Tuning an antibody Fv against a WYL domain-containing protein

The target is a WYL domain-containing protein from Pseudomonadota: MLSSSFWDFLQAYKETIMEQTLVVIHVRFANDGSVREIGECPSGTSPQDWFNALSRHSSNGYESLSGGRGAFRLEPAVIEQIKAAVLSPVT

The starting Fv, with heavy (HC) and light (LC) chains each numbered sequentially: VH: QVQLVQSGPEVKKPGASVKVSCKASGYTFLSLTISWVRQAPGQGLEWLGWIRVRTGKTNYAQKFQGRVTMTTDTSTSTASMELRSLRSDDTAVYYCARMIKIIIVGPRTRTTFILTPWGQGTLVTVSS VL: DIQMTQSPVSLSASVGDRVTITCRASQSGSGVVNWYQQKPGRAPKLLIYYELKYQTGGPSRFSGRGSETEFSLTISSLQPEDFATYYCQQSSGYTLTFGQGTKLEIK

Structure prediction before any mutation:
């Protein structure tokens, strides 16, 4: 998990450097409920593992859509944080 | 708790100019892009353009090229829109709004822009 | 420039009715439409972007659908506070275009 000081840095970075941007990560499920497609998935990470990582971080940011779809809504810095956590697992 | 508060109503004669201001509070002004939209009485919404506060970069709707100027003043956290060579059909409520970029990442990446929040509006009346 | 045409231009309905408002783009743009609600004398308020409610936990009766050039907003069971004018909006590049509006009135 990232430290609270890292979260403070990300907030300051957003407020001073980046234009206001929100990212919607679209998800499509197969009929059996498994993740078929998911946006922004890091290279070397399975779609299911990426979905699980986003879900653990974004409990209030997920919304179901019709037709076996869903979406996460996240700020760009948060997505980069989750990617870093997925690529550098805690031992 | 993002708020945009606009200047008061204006009454102008044809051929004059008007400047409407929009004061931002509750967030970092430099991170904002401010869009301007007007609504003539009983009519729909018409986009005039936007200004990116950090850079001063503007993008004006083609209809208003040459007549509109958008500026910012970071010392007062204020965006302004000036419309020149006013005509009676410029009578409208003028709104400022914060613009947010939305990037949708799925089978393909799509980009849209949304406006939230909006200022309360400024009535500009152009009459002889 | 993309033109956005809403249908119907006005609509009368009763509390509890299901209502659908459509928005057609003259050509494909972003492929995403956003919806605003405006009550008389008030500024517009963002209701839906893409197919998502802007406010997390907002009313589930509002839903957006569509792709490419055909989009709709559905209100599954009208409430008294839903009588307003609704605008669709699309962007192409960095320009914004609004539909002409649909006025929803009480029957």
């Amino acid at each position: 998990m990232l430290s609270s000081s890292f979260w403070d840095f990300l907030q300051a970075y957003k407020e001073t450097i980046m234009e206001q941007t929100l990212v919607v990560i679209h998800v499509r499920f197969a009929n059996d409920g498994s993740v078929r497609e998911i946006g922004e998935c890091p290279s070397g990470t399975s779609p299911q593992d990426w979905f699980n990582a986003l879900s653990r971080h974004s409990s209030n940011g997920y919304e179901s859509l019709s037709g076996g779809r869903g979406a996460f809504r996240l700020e760009p810095a948060v997505i980069e944080q989750i990617k870093a956590a997925v690529l550098s697992p805690v031992t | 708790q993002v708020q945009l508060v606009q200047s008061g109503p204006e009454v102008k004669k044809p051929g004059a100019s008007v400047k409407v201001s929009c004061k931002a509070s509750g967030y970092t002004f430099l991170s904002l892009t401010i869009s301007w939209v007007r609504q003539a009485p009983g009519q729909g919404l018409e986009w005039l353009g936007w200004i990116r506060v950090r850079t001063g970069k503007t993008n004006y709707a083609q209809k208003f090229q040459g007549r509109v100027t958008m500026t910012t003043d970071t010392s007062t956290s204020t965006a302004s829109m000036e419309l020149r060579s006013l005509r009676s059909d410029d009578t409208a409520v003028y709104y400022c709004a914060r613009m947010i970029k939305i990037i949708i990442v799925g089978p393909r990446t799509r980009t849209t822009f949304i406006l939230t929040p909006w200022g309360q509006g400024t009535l500009v009346t152009v009459s002889s | 420039d993309i033109q956005m045409t809403q249908s119907p231009v006005s609509l009368s309905a009763s509390v509890g009715d299901r209502v659908t408002i459509t928005c057609r783009a003259s050509q494909s743009g972003s492929g995403v439409v956003n919806w605003y609600q405006q009550k008389p004398g008030r500024a517009p308020k963002l209701l839906i972007y893409y197919e998502l409610k802007y406010q997390t936990g907002g009313p589930s009766r509002f839903s957006g659908r569509g792709s490419e050039t055909e989009f709709s907003l559905t209100i599954s069971s009208l409430q008294p506070e839903d009588f307003a004018t609704y605008y669709c909006q699309q962007s192409s590049g960095y320009t914004l275009t609004f539909g002409q509006g649909t006025k929803l009135e009480i029957k």

Every structure here is modelled, and every effect on binding is predicted from those models rather than measured.

Round 1 mutates HC arginine 52 to glutamine and HC arginine 98 to tyrosine, and predicted affinity is about the same. HC Gln52 trades a salt bridge to target Glu19 for a hydrogen bond to the target Ile17 backbone. HC Tyr98 rests against target Gln20 instead of hydrogen bonding to it. The starting design remains the current lead.

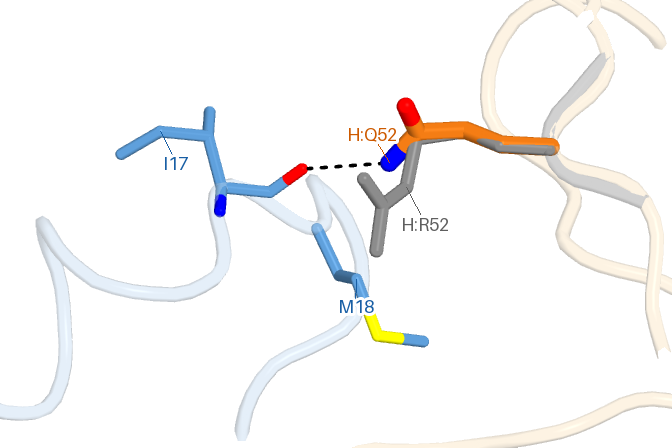
HC arginine 52 to glutamine near target Ile17 and Met18, with the old side chain gray, the new one orange and target residues blue. Throughout, dashed lines are the polar contacts of just the one model drawn; the text follows the consensus of the predictions, so the two can differ.

Round 2 changes HC arginine 54 to serine and LC tyrosine 49 to glycine, and predicted affinity is lower. The serine gives up a hydrogen bond to the target Thr16 backbone and most contact with target Ile17. The glycine loses packing on target Leu22 and a hydrogen bond to target Arg73. Either truncation could be responsible, and both are dropped.

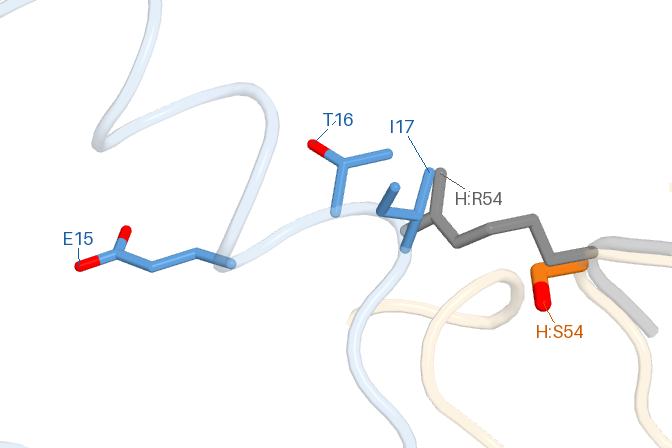
HC arginine 54 to serine, near target Glu15, Thr16 and Ile17.

In round 3, HC isoleucine 104 to tryptophan leaves predicted affinity essentially unchanged. The large ring retains contact with target Val24 and reaches target His26, but the extra coverage apparently adds little, so isoleucine stays.

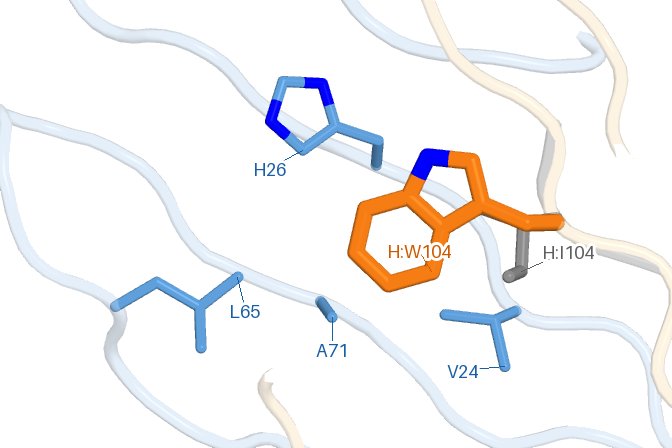
HC isoleucine 104 to tryptophan, beside target Val24 and His26.

Round 4 pairs HC arginine 52 to tyrosine with HC lysine 101 to arginine, and predicted affinity is higher. Both old residues form salt bridges with target Glu19. HC Tyr52 instead hydrogen bonds to it and lies along target Ile17 to Glu19. HC Arg101 keeps its backbone bonds and adds packing against target Tyr13 and Met18, while HC Arg54 takes up a salt bridge to Glu19. Broader coverage of this loop may explain the gain. The pair enters the current lead.

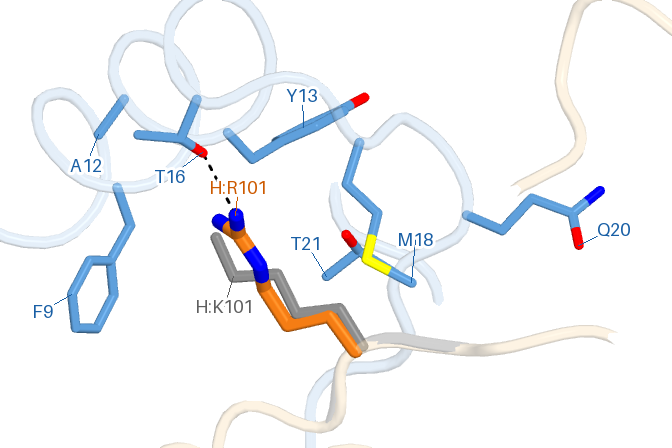
HC lysine 101 to arginine, among target Tyr13, Met18, Gln20 and Thr21.

With HC leucine 32 to phenylalanine and HC glycine 106 to lysine, round 5 has far lower predicted affinity. The new side chains make fuller contact with target Gln20 and His26, respectively, but HC Tyr52 loses its hold on target Glu19. The added bulk may disturb that loop contact, and neither mutation is kept.

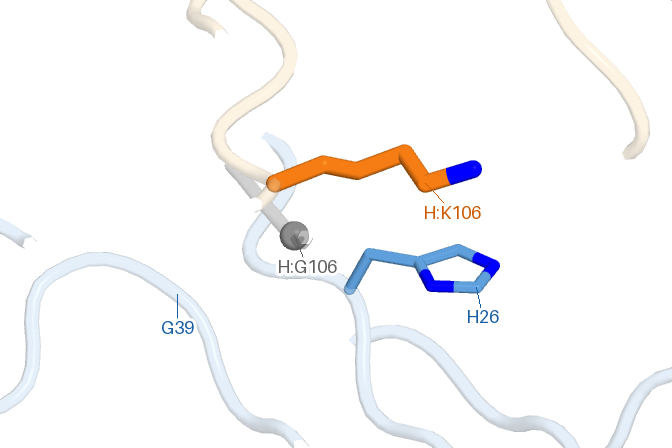
HC glycine 106 to lysine, near target His26 and Gly39.

Round 6 mutates LC tyrosine 50 to tryptophan, giving higher predicted affinity. In the current lead the tyrosine leans on target His26, whereas tryptophan also covers target Val24 and Leu65. Its broader ring probably buries more of this largely nonpolar patch, and it is carried forward.

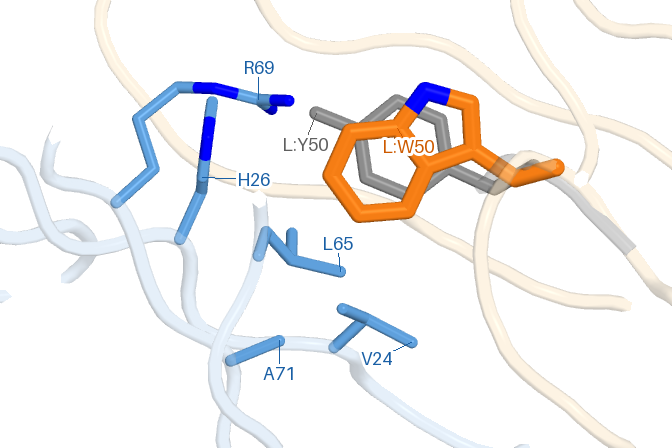
LC tyrosine 50 to tryptophan, beside target Val24, His26 and Leu65.

Round 7 combines HC isoleucine 103 to valine with LC lysine 53 to leucine, and predicted affinity hardly moves. The shorter valine loses target Leu10 and Thr21, and the leucine gives up a salt bridge to target Glu63. Both retain their backbone hydrogen bonds, which may matter more here. The current lead stands.

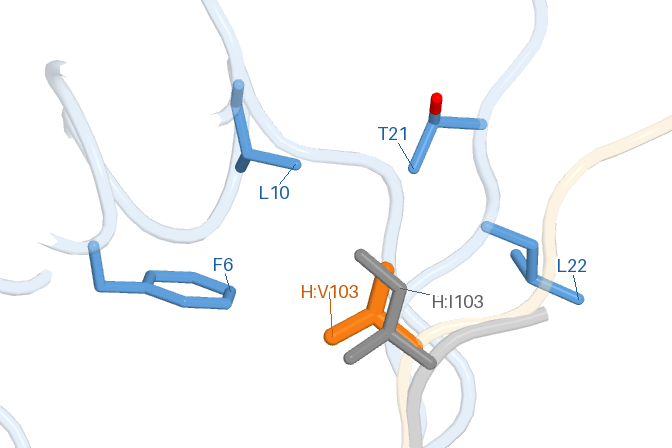
HC isoleucine 103 to valine, among target Phe6, Leu10, Thr21 and Leu22.

In round 8, HC threonine 55 to isoleucine and LC tyrosine 94 to asparagine give similar predicted affinity. The isoleucine firms up a glancing contact with target Thr16, while the asparagine replaces packing against target Tyr13 with a hydrogen bond. Neither is adopted.

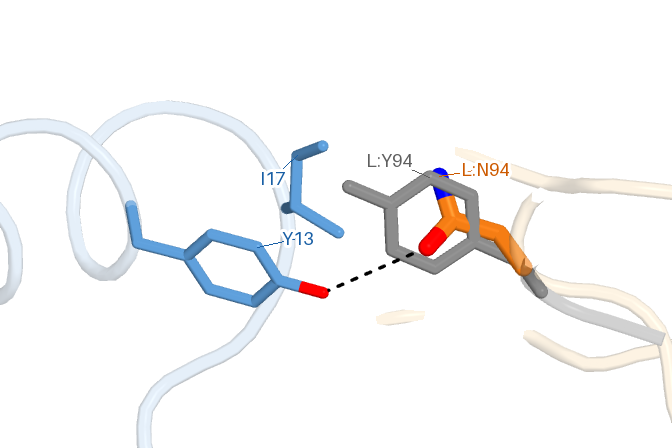
LC tyrosine 94 to asparagine, near target Tyr13 and Ile17.

Round 9 changes HC methionine 99 to phenylalanine and HC isoleucine 104 to glutamate, and predicted affinity comes out lower. The phenylalanine loses target Met18 and only grazes target Gln20. The glutamate hydrogen bonds to target His26 but puts a charge against nonpolar target Val24. Lost packing or partial burial of that charge could be the cost, and both mutations are discarded.

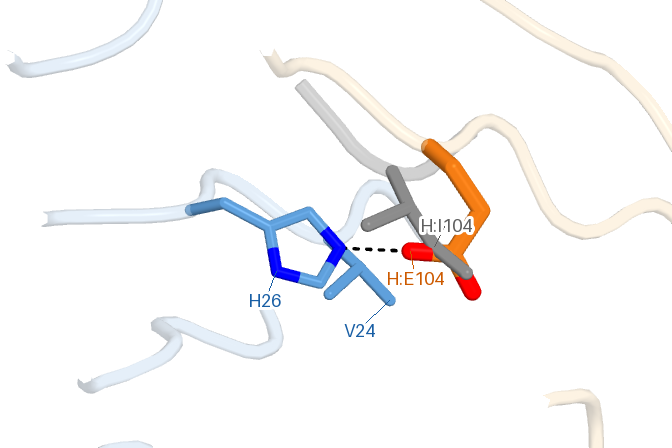
HC isoleucine 104 to glutamate, beside target Val24 and His26.

Round 10, LC leucine 52 to isoleucine, makes little difference to predicted affinity. The isomer still meets target Val24, Ala71 and Arg73, so the lost contact with target Glu63 seems dispensable. Leucine stays.

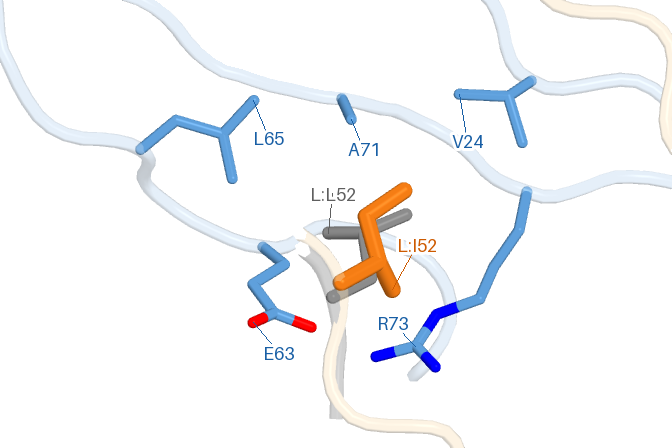
LC leucine 52 to isoleucine, among target Val24, Glu63, Ala71 and Arg73.

After HC phenylalanine 113 to tyrosine in round 11, predicted affinity is about level. Either ring sits against target Met18, and the added hydroxyl finds no partner on the target. The current lead keeps phenylalanine.

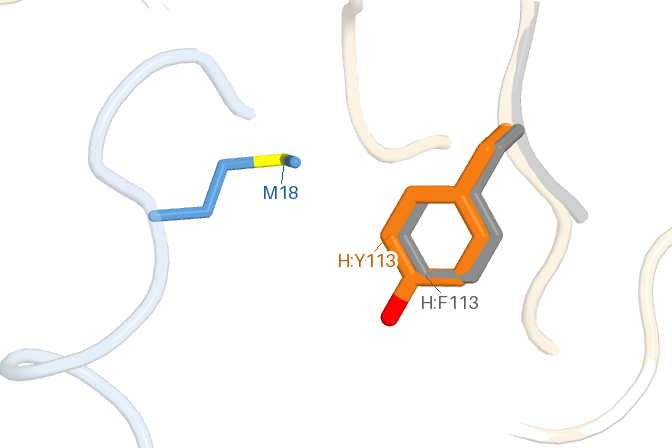
HC phenylalanine 113 to tyrosine, beside target Met18.

Round 12 mutates HC methionine 99 to arginine and LC tyrosine 49 to phenylalanine, and predicted affinity is higher. HC Arg99 exchanges packing on target Met18 for a salt bridge with target Glu19, which HC Arg101 now also engages. LC Phe49, a framework residue, settles against target Leu22 and Arg73, which the tyrosine only brushes in the current lead. Better charge pairing, closer packing or both may account for the gain, and the pair is carried forward.

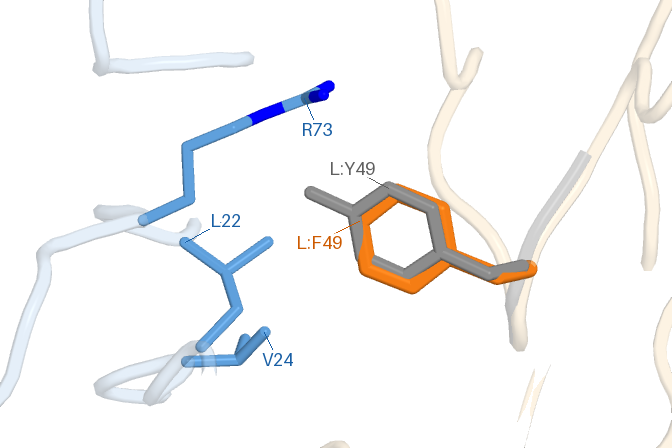
LC tyrosine 49 to phenylalanine, beside target Leu22, Val24 and Arg73.

In round 13, HC threonine 111 to aspartate leaves predicted affinity much as it is. Neither residue has a lasting contact with the target. HC Arg101 loses its salt bridge to target Glu19 at no evident cost, perhaps because HC Arg99 still supplies one. The mutation is set aside.

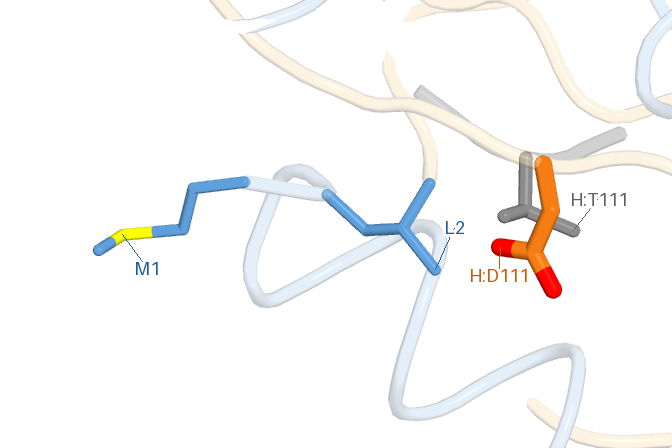
HC threonine 111 to aspartate, with target Met1 and Leu2.

Round 14 changes LC serine 30 to glycine, with no appreciable shift in predicted affinity. Neither residue steadily touches the target, which fits the result, and serine remains.

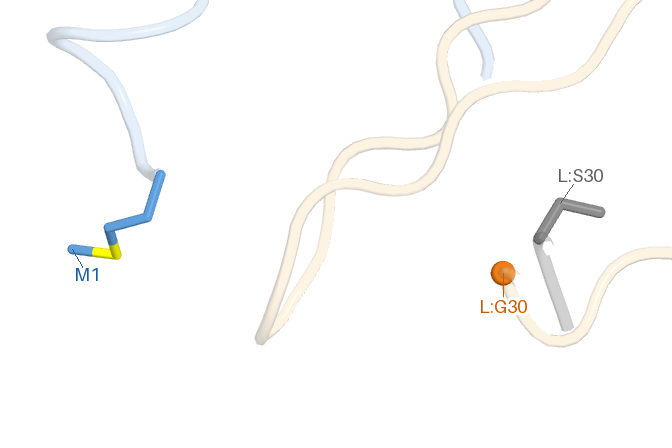
LC serine 30 to glycine, with target Met1.

Round 15 joins HC arginine 54 to phenylalanine with HC glycine 106 to lysine, and predicted affinity holds roughly steady. The phenylalanine finds target Met18, where the arginine merely skims target Thr16. The lysine lies against target Glu37 and Gly39 and adds a backbone hydrogen bond to target His26. Its tolerance here casts suspicion on HC Phe32 in round 5, although the surrounding sequence differs. Neither mutation is kept.

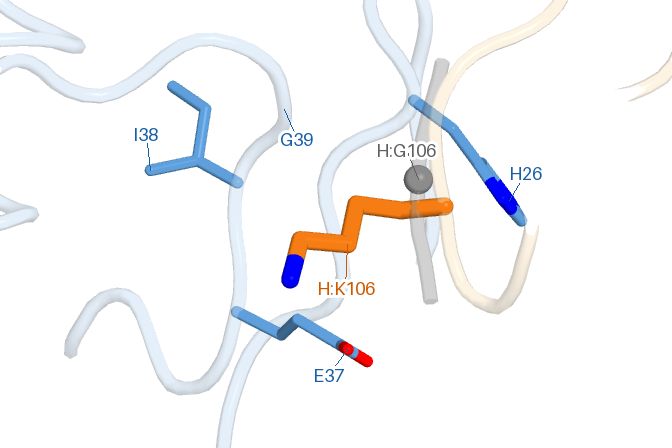
HC glycine 106 to lysine, near target His26, Glu37 and Gly39.

Round 16 tries HC threonine 55 to isoleucine alone, and predicted affinity is about the same. In this background neither side chain maintains contact with the target, and threonine stays.

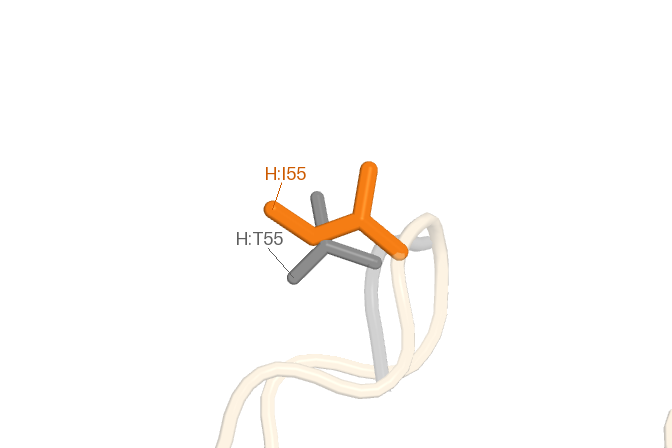
HC threonine 55 to isoleucine, with no target residue close enough to be drawn.

Round 17 pairs HC isoleucine 104 to valine with LC glutamate 51 to proline, and predicted affinity is lower. The valine still touches target Val24. The proline gives up a salt bridge to target Arg69 and sits on target Val24 and Leu65, while LC Trp50 loses both of those contacts and target His26. This points toward the proline, though it is not tested alone. Both are dropped.

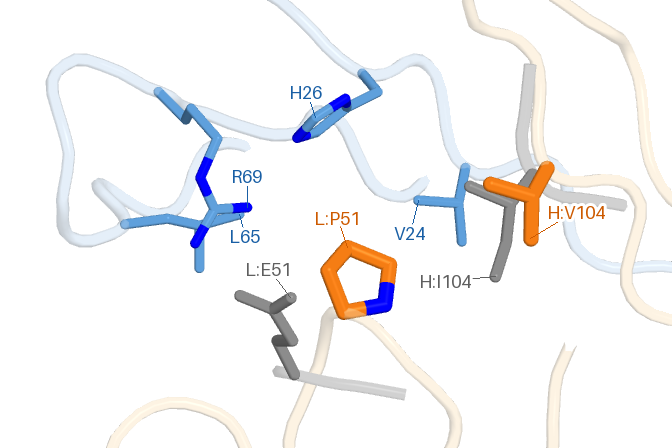
LC glutamate 51 to proline and HC isoleucine 104 to valine, near target Val24, His26, Leu65 and Arg69.

The best design comes from round 12, and its predicted affinity is far higher than at the start. It carries HC Tyr52, Arg99 and Arg101 with LC Phe49 and Trp50: VH: QVQLVQSGPEVKKPGASVKVSCKASGYTFLSLTISWVRQAPGQGLEWLGWIYVRTGKTNYAQKFQGRVTMTTDTSTSTASMELRSLRSDDTAVYYCARRIRIIIVGPRTRTTFILTPWGQGTLVTVSS VL: DIQMTQSPVSLSASVGDRVTITCRASQSGSGVVNWYQQKPGRAPKLLIFWELKYQTGGPSRFSGRGSETEFSLTISSLQPEDFATYYCQQSSGYTLTFGQGTKLEIK

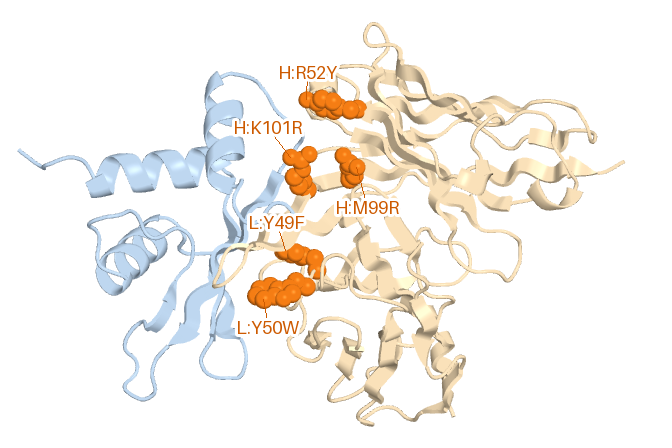
The final complex, with the target pale blue, the binder pale orange and the side chains that differ from the start as orange spheres.

The predictions favor a binder whose HC residues 101, 103 and 105 pair backbone to backbone with the target from Gln20 to His26, with nonpolar side chains at HC 102 to 105. Around target Glu19, they favor tyrosine at HC 52 and arginines at HC 99 and 101, although each arrives with a partner mutation. Over target Leu22, Val24 and Leu65, they favor aromatic rings at LC 49 and 50, with LC Trp50 the only gain shown by a single mutation. An aliphatic residue at LC 52 and a glutamate at LC 51, facing target Arg69, complete that patch.

The changes to avoid, each inferred from a paired mutation, are removing the LC 49 side chain, proline at LC 51, a negative charge at HC 104, and phenylalanine at HC 32 or 99. Mutations at peripheral positions such as HC 55, HC 111 and LC 30 bring no predicted benefit.